The target is a bacterial glyoxalase-like domain protein: MNNKYRYHHLGIPTTIPVDGEKYLPDYKIYHCGYEDSEFGIEWMRYESDCKLPEIVKTIPHVAFEVDNIFDAIKGRKVIIEPNSPSDGVIVAFIEENGAPIELIQTKK

The starting antibody Fv, its chains marked H: and L: and each numbered sequentially (target residues have no prefix), is: VH: QVQLVQSGAEVKKPGSSVKVSCKASGYDFEKGGLSWVRQAPGQGLEWIGGIFIDFDLANYNAKFQGRVTITVDKSTTTAYMELSSLRSEDTAVYFCARRLFSFGSPAFKVWGQGTTVTVSS VL: DIQMTQSPSSLSASVGDRVTITCKASQSINSKLAWYQQKPGKAPKFLIYADDSSESGVPDRFSGSGSGTDFTLTISSLQPEDFATYFCQQLVSQPPTFGQGTKLEIK

Predicted starting complex, target first:
């Protein structure tokens, strides 16, 4: 595999609602901006009862698309186990150098 | 009612293969994960591998890599585990188990009744 | 692999006793460590997570706690149906791993 980690987005926490937010019910988050962003910048707003780890809610994360999410997390500090927050997507979060990294596998 | 019903007990010789089936009912078979876990006599539980069915994504414990294959038949909502090159230490009860693929619910919440596989010469 | 070590390996107790079973991970994991109950000849049954979340129908006498590497299952007042083997499990790292079990026997 020549490119194991393909940049997908930078996720930035916010407390301010914005137009066009979409909701992920399993995570209890709103997100927006990705579809219209050439550089893959996504703003994320967390509900008060969101159960995501504090590091994910307070520090920006970089997300990468991977071919096999189980291979990608092997030997890593996993902070959110592989799960499907929406149809056709499986994600996991690891911690690297003190920051959250999201790993994304899409169904073709 | 969510159920996993497994095939019957098997007696096998060393060097042969076994294929255990797990018939699922009462839920959308393609949504979620199905895993295989074994328990040798008097021993604890050992995860063999699993498949996230909608993604056709199988993952195996390295201990079994090369000897195990997990497959599914979506039309019959049945999962299969085939273990080859059997040894006496493969004698165990083999369980299939389902986990939901949603955040915050990683546990195996539905289990099959178990299939006893005995490997003896 | 993350090793899960349970203590004690076996335990004798009487109906009405308060029982504590511990599980120690070889490295830090999240609080969604799972506890299972298994009776002889039966499949394991999910009970509760270490963050104390459980299925509907699990008796209130079962509670989970812990974080990081140290996790506890507590049964506040032991009932006759609670005599079983209990396993912890992590599903954060691959492969998922189970503790070796704690057999709870009637005294």
């Amino acid at each position: 595999m020549n490119n194991k980690y393909r940049y997908h987005h930078l996720g930035i926490p916010t407390t301010i609602p914005v137009d066009g937010e979409k909701y992920l019910p399993d995570y209890k988050i709103y997100h927006c901006g990705y579809e219209d962003s050439e550089f893959g910048i996504e703003w994320m707003r967390y509900e008060s009862d969101c159960k995501l780890p504090e590091i994910v809610k307070t520090i920006p994360h970089v997300a990468f698309e991977v071919d096999n999410i189980f291979d990608a997390i092997k030997g890593r500090k996993v902070i959110i186990e592989p799960n499907s927050p929406s149809d056709g997507v499986i994600v996991a979060f690891i911690e690297e150098n003190g920051a959250p990294i999201e790993l994304i596998q899409t169904k073709k | 009612q969510v159920q996993l019903v497994q095939s019957g007990a098997e007696v096998k010789k060393p060097g042969s293969s076994v294929k255990v089936s797990c018939k699922a009912s009462g839920y959308d078979f393609e949504k979620g994960g199905l895993s295989w876990v074994r328990q040798a006599p008097g021993q604890g539980l050992e995860w063999i591998g699993g498949i996230f069915i909608d993604f056709d994504l199988a993952n195996y414990n390295a201990k079994f890599q090369g000897r195990v294959t997990i497959t599914v038949d979506k039309s019959t909502t049945t999962a299969y585990m085939e273990l080859s090159s059997l040894r006496s230490e493969d004698t165990a009860v083999y369980f299939c188990a389902r986990r939901l693929f949603s955040f915050g619910s990683p546990a195996f919440k539905v289990w099959g009744q178990g299939t006893t596989v005995t490997v003896s010469s | 692999d993350i090793q899960m070590t349970q203590s004690p390996s076996s335990l004798s107790a009487s109906v009405g006793d308060r029982v504590t079973i511990t599980c120690k991970a070889s490295q830090s994991i999240n609080s969604k460590l799972a506890w299972y109950q298994q009776k002889p000849g039966k499949a394991p049954k999910f009970l509760i997570y270490a963050d104390d979340s459980s299925e509907s129908g699990v008796p209130d006498r079962f509670s989970g706690s812990g974080s990081g590497t140290d996790f506890t299952l507590t049964i506040s007042s032991l009932q006759p149906e609670d005599f079983a083997t209990y396993f912890c499990q992590q599903l954060v790292s691959q492969p998922p791993t189970f503790g070796q079990g704690t057999k709870l026997e009637i005294k």

All structures and outcomes here are computed predictions, untested by experiment.

What happens if H:Asn59→Asp is combined with L:Leu91→Trp? The asparagine, in CDR-H2, rests against the target's Phe70, while the leucine, in CDR-L3, only grazes Glu81.

Result: The variant is predicted to bind far worse, and the starting design remains the baseline. No reliable binding position emerges, so contacts cannot show which edit is responsible.

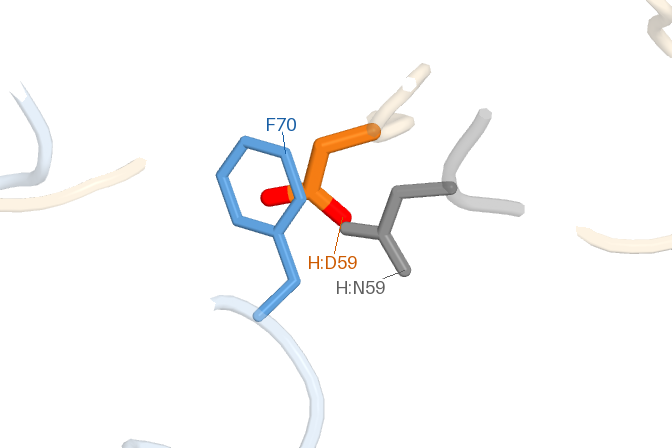
H:Asn59→Asp beside Phe70, with the old side chain gray, the new one orange and target residues blue. The close-ups each come from a single predicted structure, whose polar contacts are dashed; some don't hold up in repeat predictions, and the text doesn't count them.

How does H:Gly104→Phe fare? This CDR-H3 glycine makes only faint contact with Glu81.

Result: It comes out behind the baseline. The new ring reaches Asp26, Tyr27 and Lys51, but H:Arg99 loses its hydrogen bond to the Pro82 backbone, H:Pro106 leaves Glu81, and L:Val92 leaves Val78. The added bulk seems to gain local packing at the expense of the wider fit.

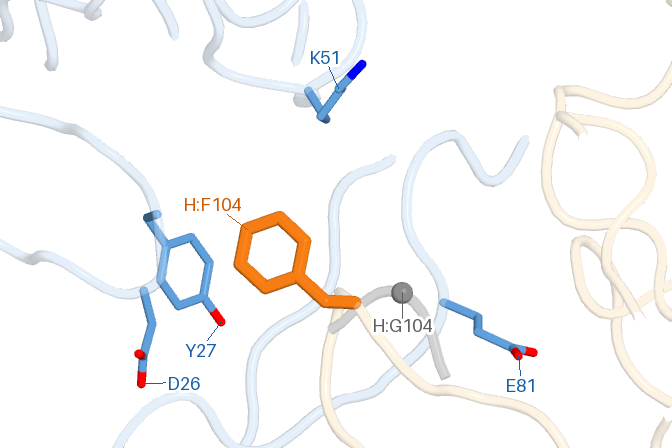
H:Gly104→Phe with the target's Asp26, Tyr27, Lys51 and Glu81.

What about H:Phe55→Met with H:Asn59→Val, both in CDR-H2? The phenylalanine lies across Gly88, Val89, Ile90 and Lys107, and the asparagine meets Phe70.

Result: This is a large predicted loss, with no dependable model of the complex. A flexible methionine may replace a flat ring poorly, but its effect cannot be separated from the valine's.

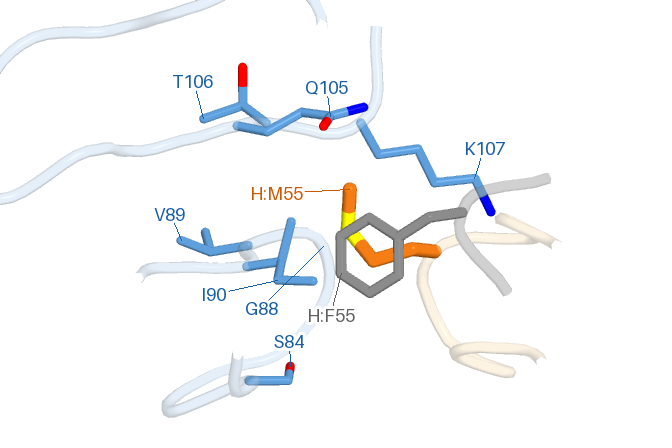
H:Phe55→Met near Gly88, Val89, Ile90 and Lys107.

What if H:Phe55→Val is paired with L:Asn30→Arg? The first removes the ring covering Gly88 to Ile90 and Lys107, and the second replaces a CDR-L1 residue that hydrogen-bonds to Glu81.

Result: The variant is about level by the score and is not kept. The valine touches Gly88 and Gln105, while the arginine packs against Ile79 but sits near the similarly charged Lys77. H:Asp54 trades its Lys107 salt bridge for a hydrogen bond to the Gly88 backbone. Gains and losses plausibly cancel, and the ring appears replaceable in this combination.

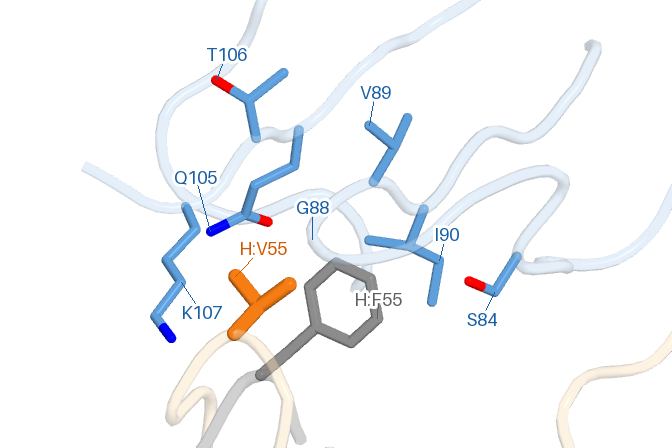
H:Phe55→Val near Gly88, Ile90, Gln105 and Lys107.

How do H:Arg99→Ile and L:Val92→Ile work together? The CDR-H3 arginine hydrogen-bonds to the Pro82 backbone, and the CDR-L3 valine sits against Val78.

Result: The pair is inferior by the score. H:Ile99 finds no lasting partner, and L:Ile92 merely brushes Glu81. Packing by H:Pro106 on Glu81 and L:Gln94 on Ile73 also disappears. An isoleucine side chain cannot donate the arginine's hydrogen bond, although either edit could account for the loss.

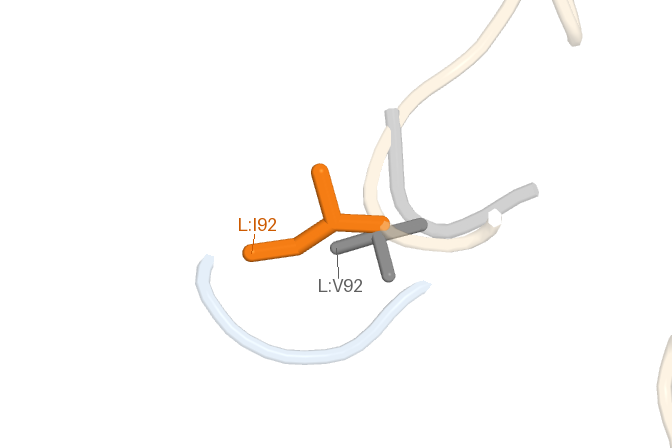
L:Val92→Ile, with the old binder overlaid on the new pose.

What does L:Gln94→Leu do alone? This CDR-L3 glutamine lies against Phe70 and Ile73 on a target helix.

Result: Predicted binding is worse. The leucine keeps Phe70 but misses Ile73, and both H:Pro106 and L:Val92 lose their packing, despite a new salt bridge from H:Arg99 to Glu81. Glutamine's longer reach may matter more here than matching a hydrophobic surface with a hydrophobic side chain.

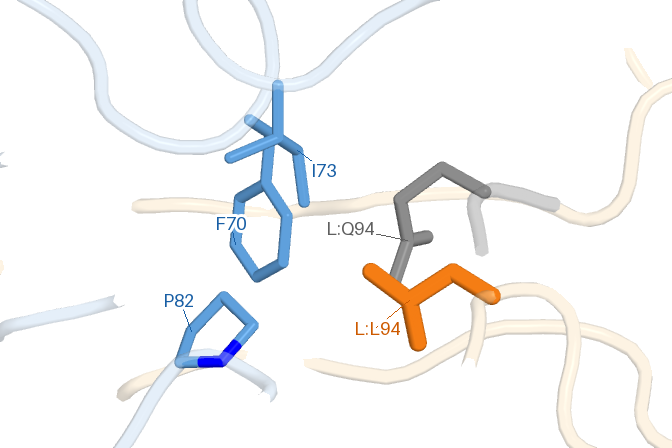
L:Gln94→Leu with Phe70, Ile73 and Pro82.

What follows from H:Phe101→Pro with L:Asn30→Gln? The CDR-H3 phenylalanine contacts Ser84 and Ile90, and its backbone hydrogen-bonds to that of Ser84. The asparagine bonds to Glu81.

Result: The variant falls far behind in the prediction and cannot be placed with confidence. Proline lacks a backbone NH and restricts loop shape, so it could disrupt the Ser84 pairing, though the glutamine may contribute too.

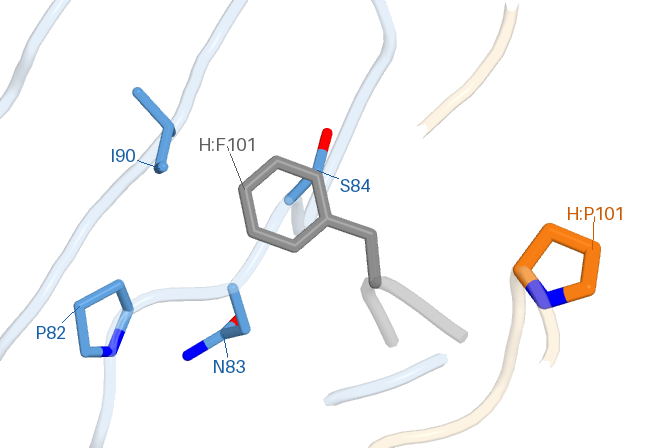
H:Phe101→Pro laid onto the baseline pose, by Pro82, Asn83, Ser84 and Ile90.

Where does H:Ser102→Gly plus L:Val92→Phe lead? The serine, in CDR-H3, just brushes Asn83, and the valine contacts Val78.

Result: Modelled binding is much worse, and the complex has no trustworthy arrangement. A looser loop, a ring too large for the valine's place, or both could be the cause.

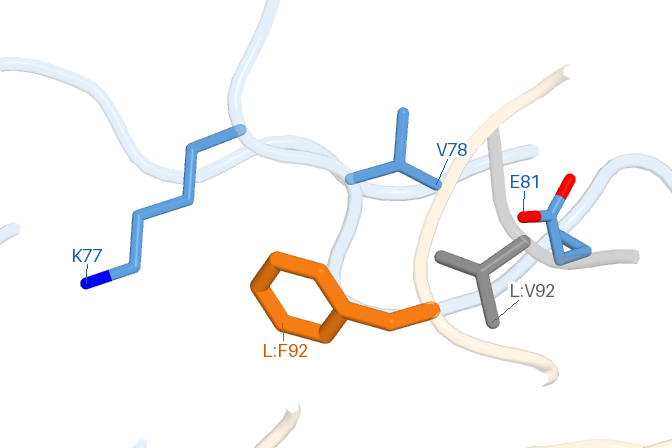
L:Val92→Phe with Lys77, Val78 and Glu81.

How does the interface respond to H:Pro106→Val? This CDR-H3 proline leans on Glu81.

Result: The prediction is essentially unchanged, and the baseline stays. Valine also packs against Glu81, although L:Gln94 slips off Ile73. Another compact, nonpolar side chain can apparently do the proline's job.

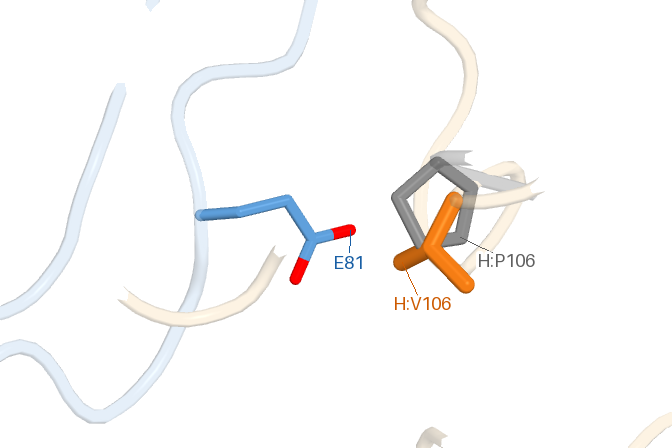
H:Pro106→Val beside Glu81.

What would you expect from H:Phe101→Gly with L:Ser31→Ile? The phenylalanine pairs its backbone with Ser84 and touches Ile90, whereas the CDR-L1 serine has no regular target contact.

Result: A large predicted loss follows, without a credible bound structure. Glycine removes the side chain and may loosen the backbone facing Ser84, but the isoleucine's share is unknown.

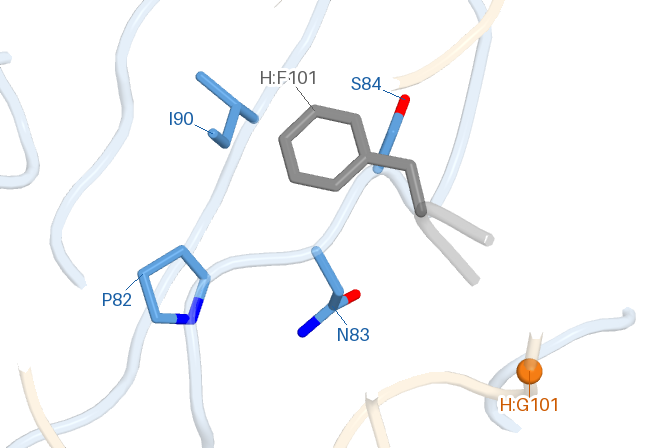
H:Phe101→Gly laid onto the baseline pose, by Pro82, Asn83, Ser84 and Ile90.

What comes of H:Ser102→Gln, which lengthens a residue that scarcely reaches Asn83?

Result: It is predicted to bind worse. The glutamine finds no stable contact and the binder shifts. Some contacts form, including H:Phe52 with Asn83, but H:Phe101 loses its backbone bond to Ser84 and H:Phe103 leaves Leu52 and Ile80. The serine may matter mainly for positioning its neighbours.

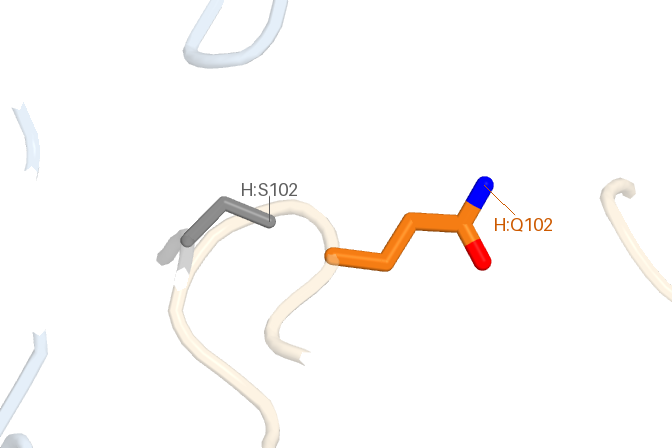
H:Ser102→Gln, with the old binder overlaid on the new pose.

What does H:Asn59→Asp do by itself? It replaces the amide resting on Phe70 with a negatively charged group of similar size.

Result: It comes out ahead and becomes the baseline. The contacts do not explain why: the aspartate has no steady partner in this model, and the H:Arg99 bond to Pro82 and the L:Gln94 contact with Ile73 are lost. The outcome does implicate L:Leu91→Trp in the earlier pair's large loss, showing how one edit can mask another.

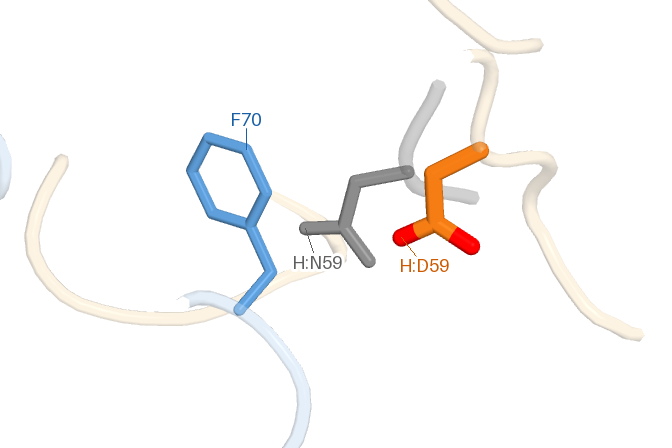
H:Asn59→Asp next to Phe70.

With H:Asp59 in place, how does H:Ser102→Gly fare? The serine now lightly touches Glu81 and Asn83.

Result: The variant is inferior by the score. Glycine still grazes Asn83, but the baseline's hydrogen bond from the H:Gly104 backbone to Glu81 goes, as does the contact of H:Phe55 with Gln105. Since both a longer and a smaller residue lose ground, serine probably helps hold the loop's shape.

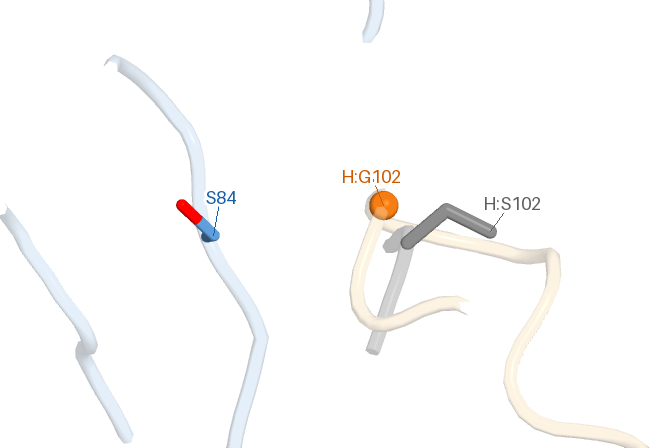
H:Ser102→Gly near Ser84.

What happens with H:Phe101→Ile and L:Ser31→Ala? In this baseline the phenylalanine touches Phe70, Pro82 and Ile90 while pairing its backbone with Ser84. The light-chain serine has no consistent partner.

Result: This is a predicted gain, and both edits join the baseline. Isoleucine keeps the backbone bond and packs against Ser84, while the alanine makes no steady contact. H:Phe52 picks up Phe70 and Pro82, H:Leu57 takes over Gln105 from H:Phe55, and L:Asn30 loses its bond to Glu81. The branched isoleucine may make room for H:Phe52 while supporting the loop as glycine and proline might not, but neither edit is tested alone.

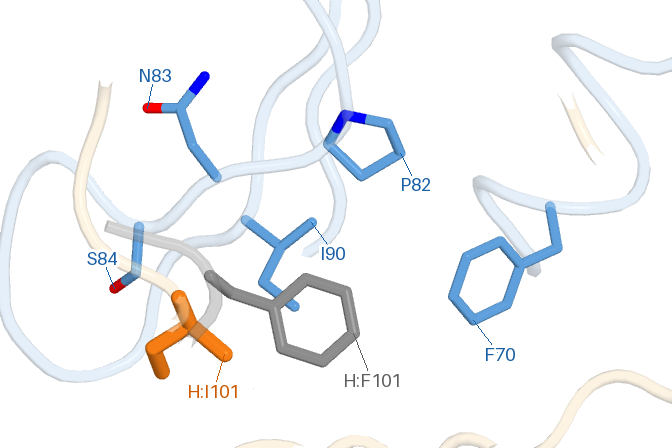
H:Phe101→Ile among Phe70, Pro82, Asn83, Ser84 and Ile90.

How about H:Ile101→Thr with L:Lys32→Tyr? The isoleucine holds Ser84 through packing and a backbone bond, and the CDR-L1 lysine has no persistent target contact.

Result: The pair is far inferior by the score, leaving no reliable structure to inspect. Threonine is branched like isoleucine but smaller and polar, so lost hydrophobic bulk may matter. The tyrosine could equally be crowding the interface.

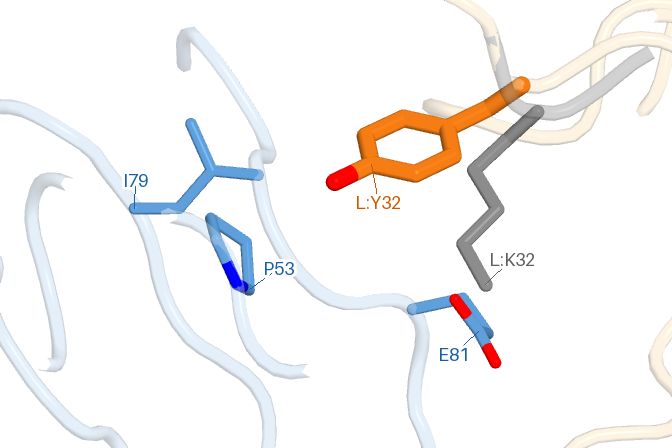
L:Lys32→Tyr laid onto the baseline pose, near Pro53, Ile79 and Glu81.

What is the effect of H:Phe103→Tyr with H:Gly104→Phe? The CDR-H3 phenylalanine nestles among Tyr27, Lys51, Leu52, Ile80 and Asn83, and the glycine's backbone bonds to Glu81.

Result: The variant comes out far behind in the prediction. The binder shifts, with H:Phe104 contacting Asp26, Tyr27, Lys51 and Leu52, and H:Tyr103 retaining only Leu52, Ile80 and Asn83. Contacts with Glu81 and Pro82 are lost, and like charges approach, H:Lys31 near Lys107 and H:Asp54 near Asp87. The adjacent rings may compete for one patch, consistent with the earlier loss from H:Gly104→Phe alone.

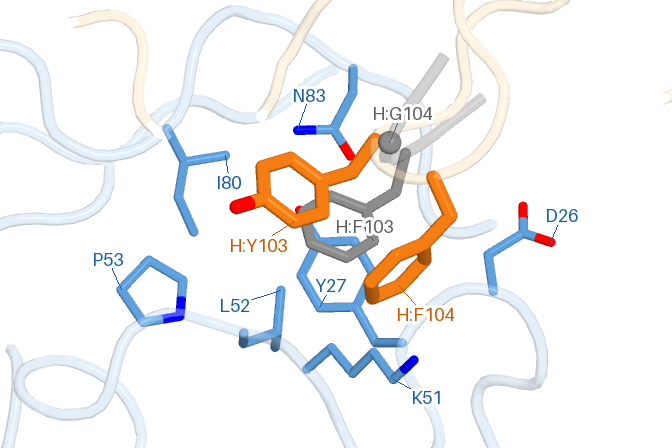
H:Phe103→Tyr and H:Gly104→Phe with Asp26, Tyr27, Lys51, Leu52, Ile80 and Asn83.

What if H:Ser105→Arg, in CDR-H3, accompanies L:Lys32→Phe? Neither original residue touches the target consistently.

Result: Predicted binding is far worse. The phenylalanine reaches Lys51 and Pro53, while the new arginine finds no steady partner. Glu81 gains a salt bridge to H:Arg99 but loses its bond to the H:Gly104 backbone. Both variants with a ring at L:Lys32 fare poorly, suggesting that one fits badly there, though each carries a second edit.

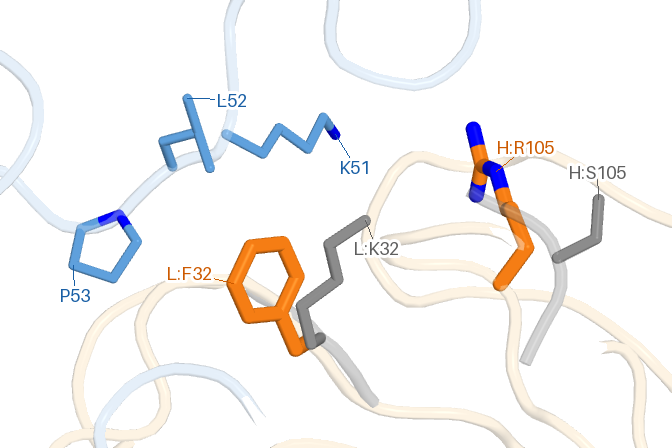
L:Lys32→Phe and H:Ser105→Arg with Lys51, Leu52 and Pro53, the old binder overlaid on the new pose.

How does H:Pro106→Asn compare with the baseline? It puts a polar amide where proline packs against Glu81.

Result: The predicted loss is large. Asparagine makes no lasting contact, and both H:Phe52 and H:Arg99 lose the hold they have on Pro82 in the baseline. Given that valine is tolerated in the starting design, this position seems to need compact, nonpolar packing.

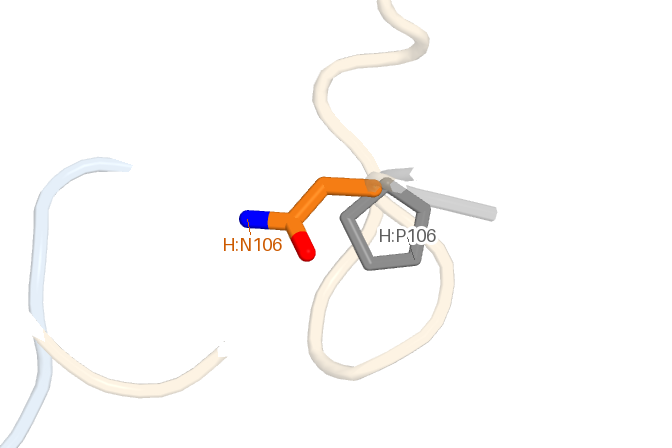
H:Pro106→Asn, with the old binder overlaid on the new pose.

The best design overall carries H:Asn59→Asp, H:Phe101→Ile and L:Ser31→Ala. It is predicted to bind far better than the start, with moderate confidence in its modelled interface.

Its sequence is: VH: QVQLVQSGAEVKKPGSSVKVSCKASGYDFEKGGLSWVRQAPGQGLEWIGGIFIDFDLADYNAKFQGRVTITVDKSTTTAYMELSSLRSEDTAVYFCARRLISFGSPAFKVWGQGTTVTVSS VL: DIQMTQSPSSLSASVGDRVTITCKASQSINAKLAWYQQKPGKAPKFLIYADDSSESGVPDRFSGSGSGTDFTLTISSLQPEDFATYFCQQLVSQPPTFGQGTKLEIK

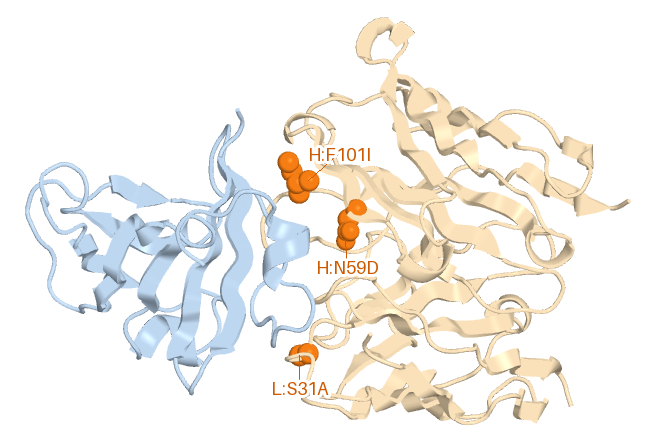
The whole final complex, with the target pale blue, the binder pale orange and the side chains changed from the start as orange spheres.

Against this target, the predictions favor a CDR-H3 that closely follows the loop from Glu81 to Ser84. H:Arg99 bonds to the Pro82 backbone, while the backbones of H:Ile101 and H:Gly104 bond to Ser84 and Glu81. The preferred side chains are a sizeable hydrophobic one at H:101, serine at H:102 and a compact nonpolar one at H:106, with the H:Phe103 ring set among Tyr27, Lys51, Leu52, Ile80 and Asn83.

CDR-H2 supplies hydrophobic cover for Phe70, Ile90 and their neighbours through H:Phe52, H:Phe55 and H:Leu57, with a salt bridge from H:Asp54 to Lys107. Aspartate is favored over asparagine at H:59, where it touches Phe70 in the final model, though the reason is unclear. The light chain adds L:Asn30 against Ile79, a small hydrophobic L:Val92 against Val78 and a long polar L:Gln94 against Phe70.

The predictions argue against a ring at H:104, glycine or glutamine at H:102, asparagine at H:106, tryptophan at L:91 and leucine at L:94. On the weaker evidence of paired edits, they also disfavor proline, glycine or threonine at H:101 and aromatic residues at L:32 or L:92. Above all, they favor preserving the fit along Glu81 to Ser84 over adding bulk to reach new contacts.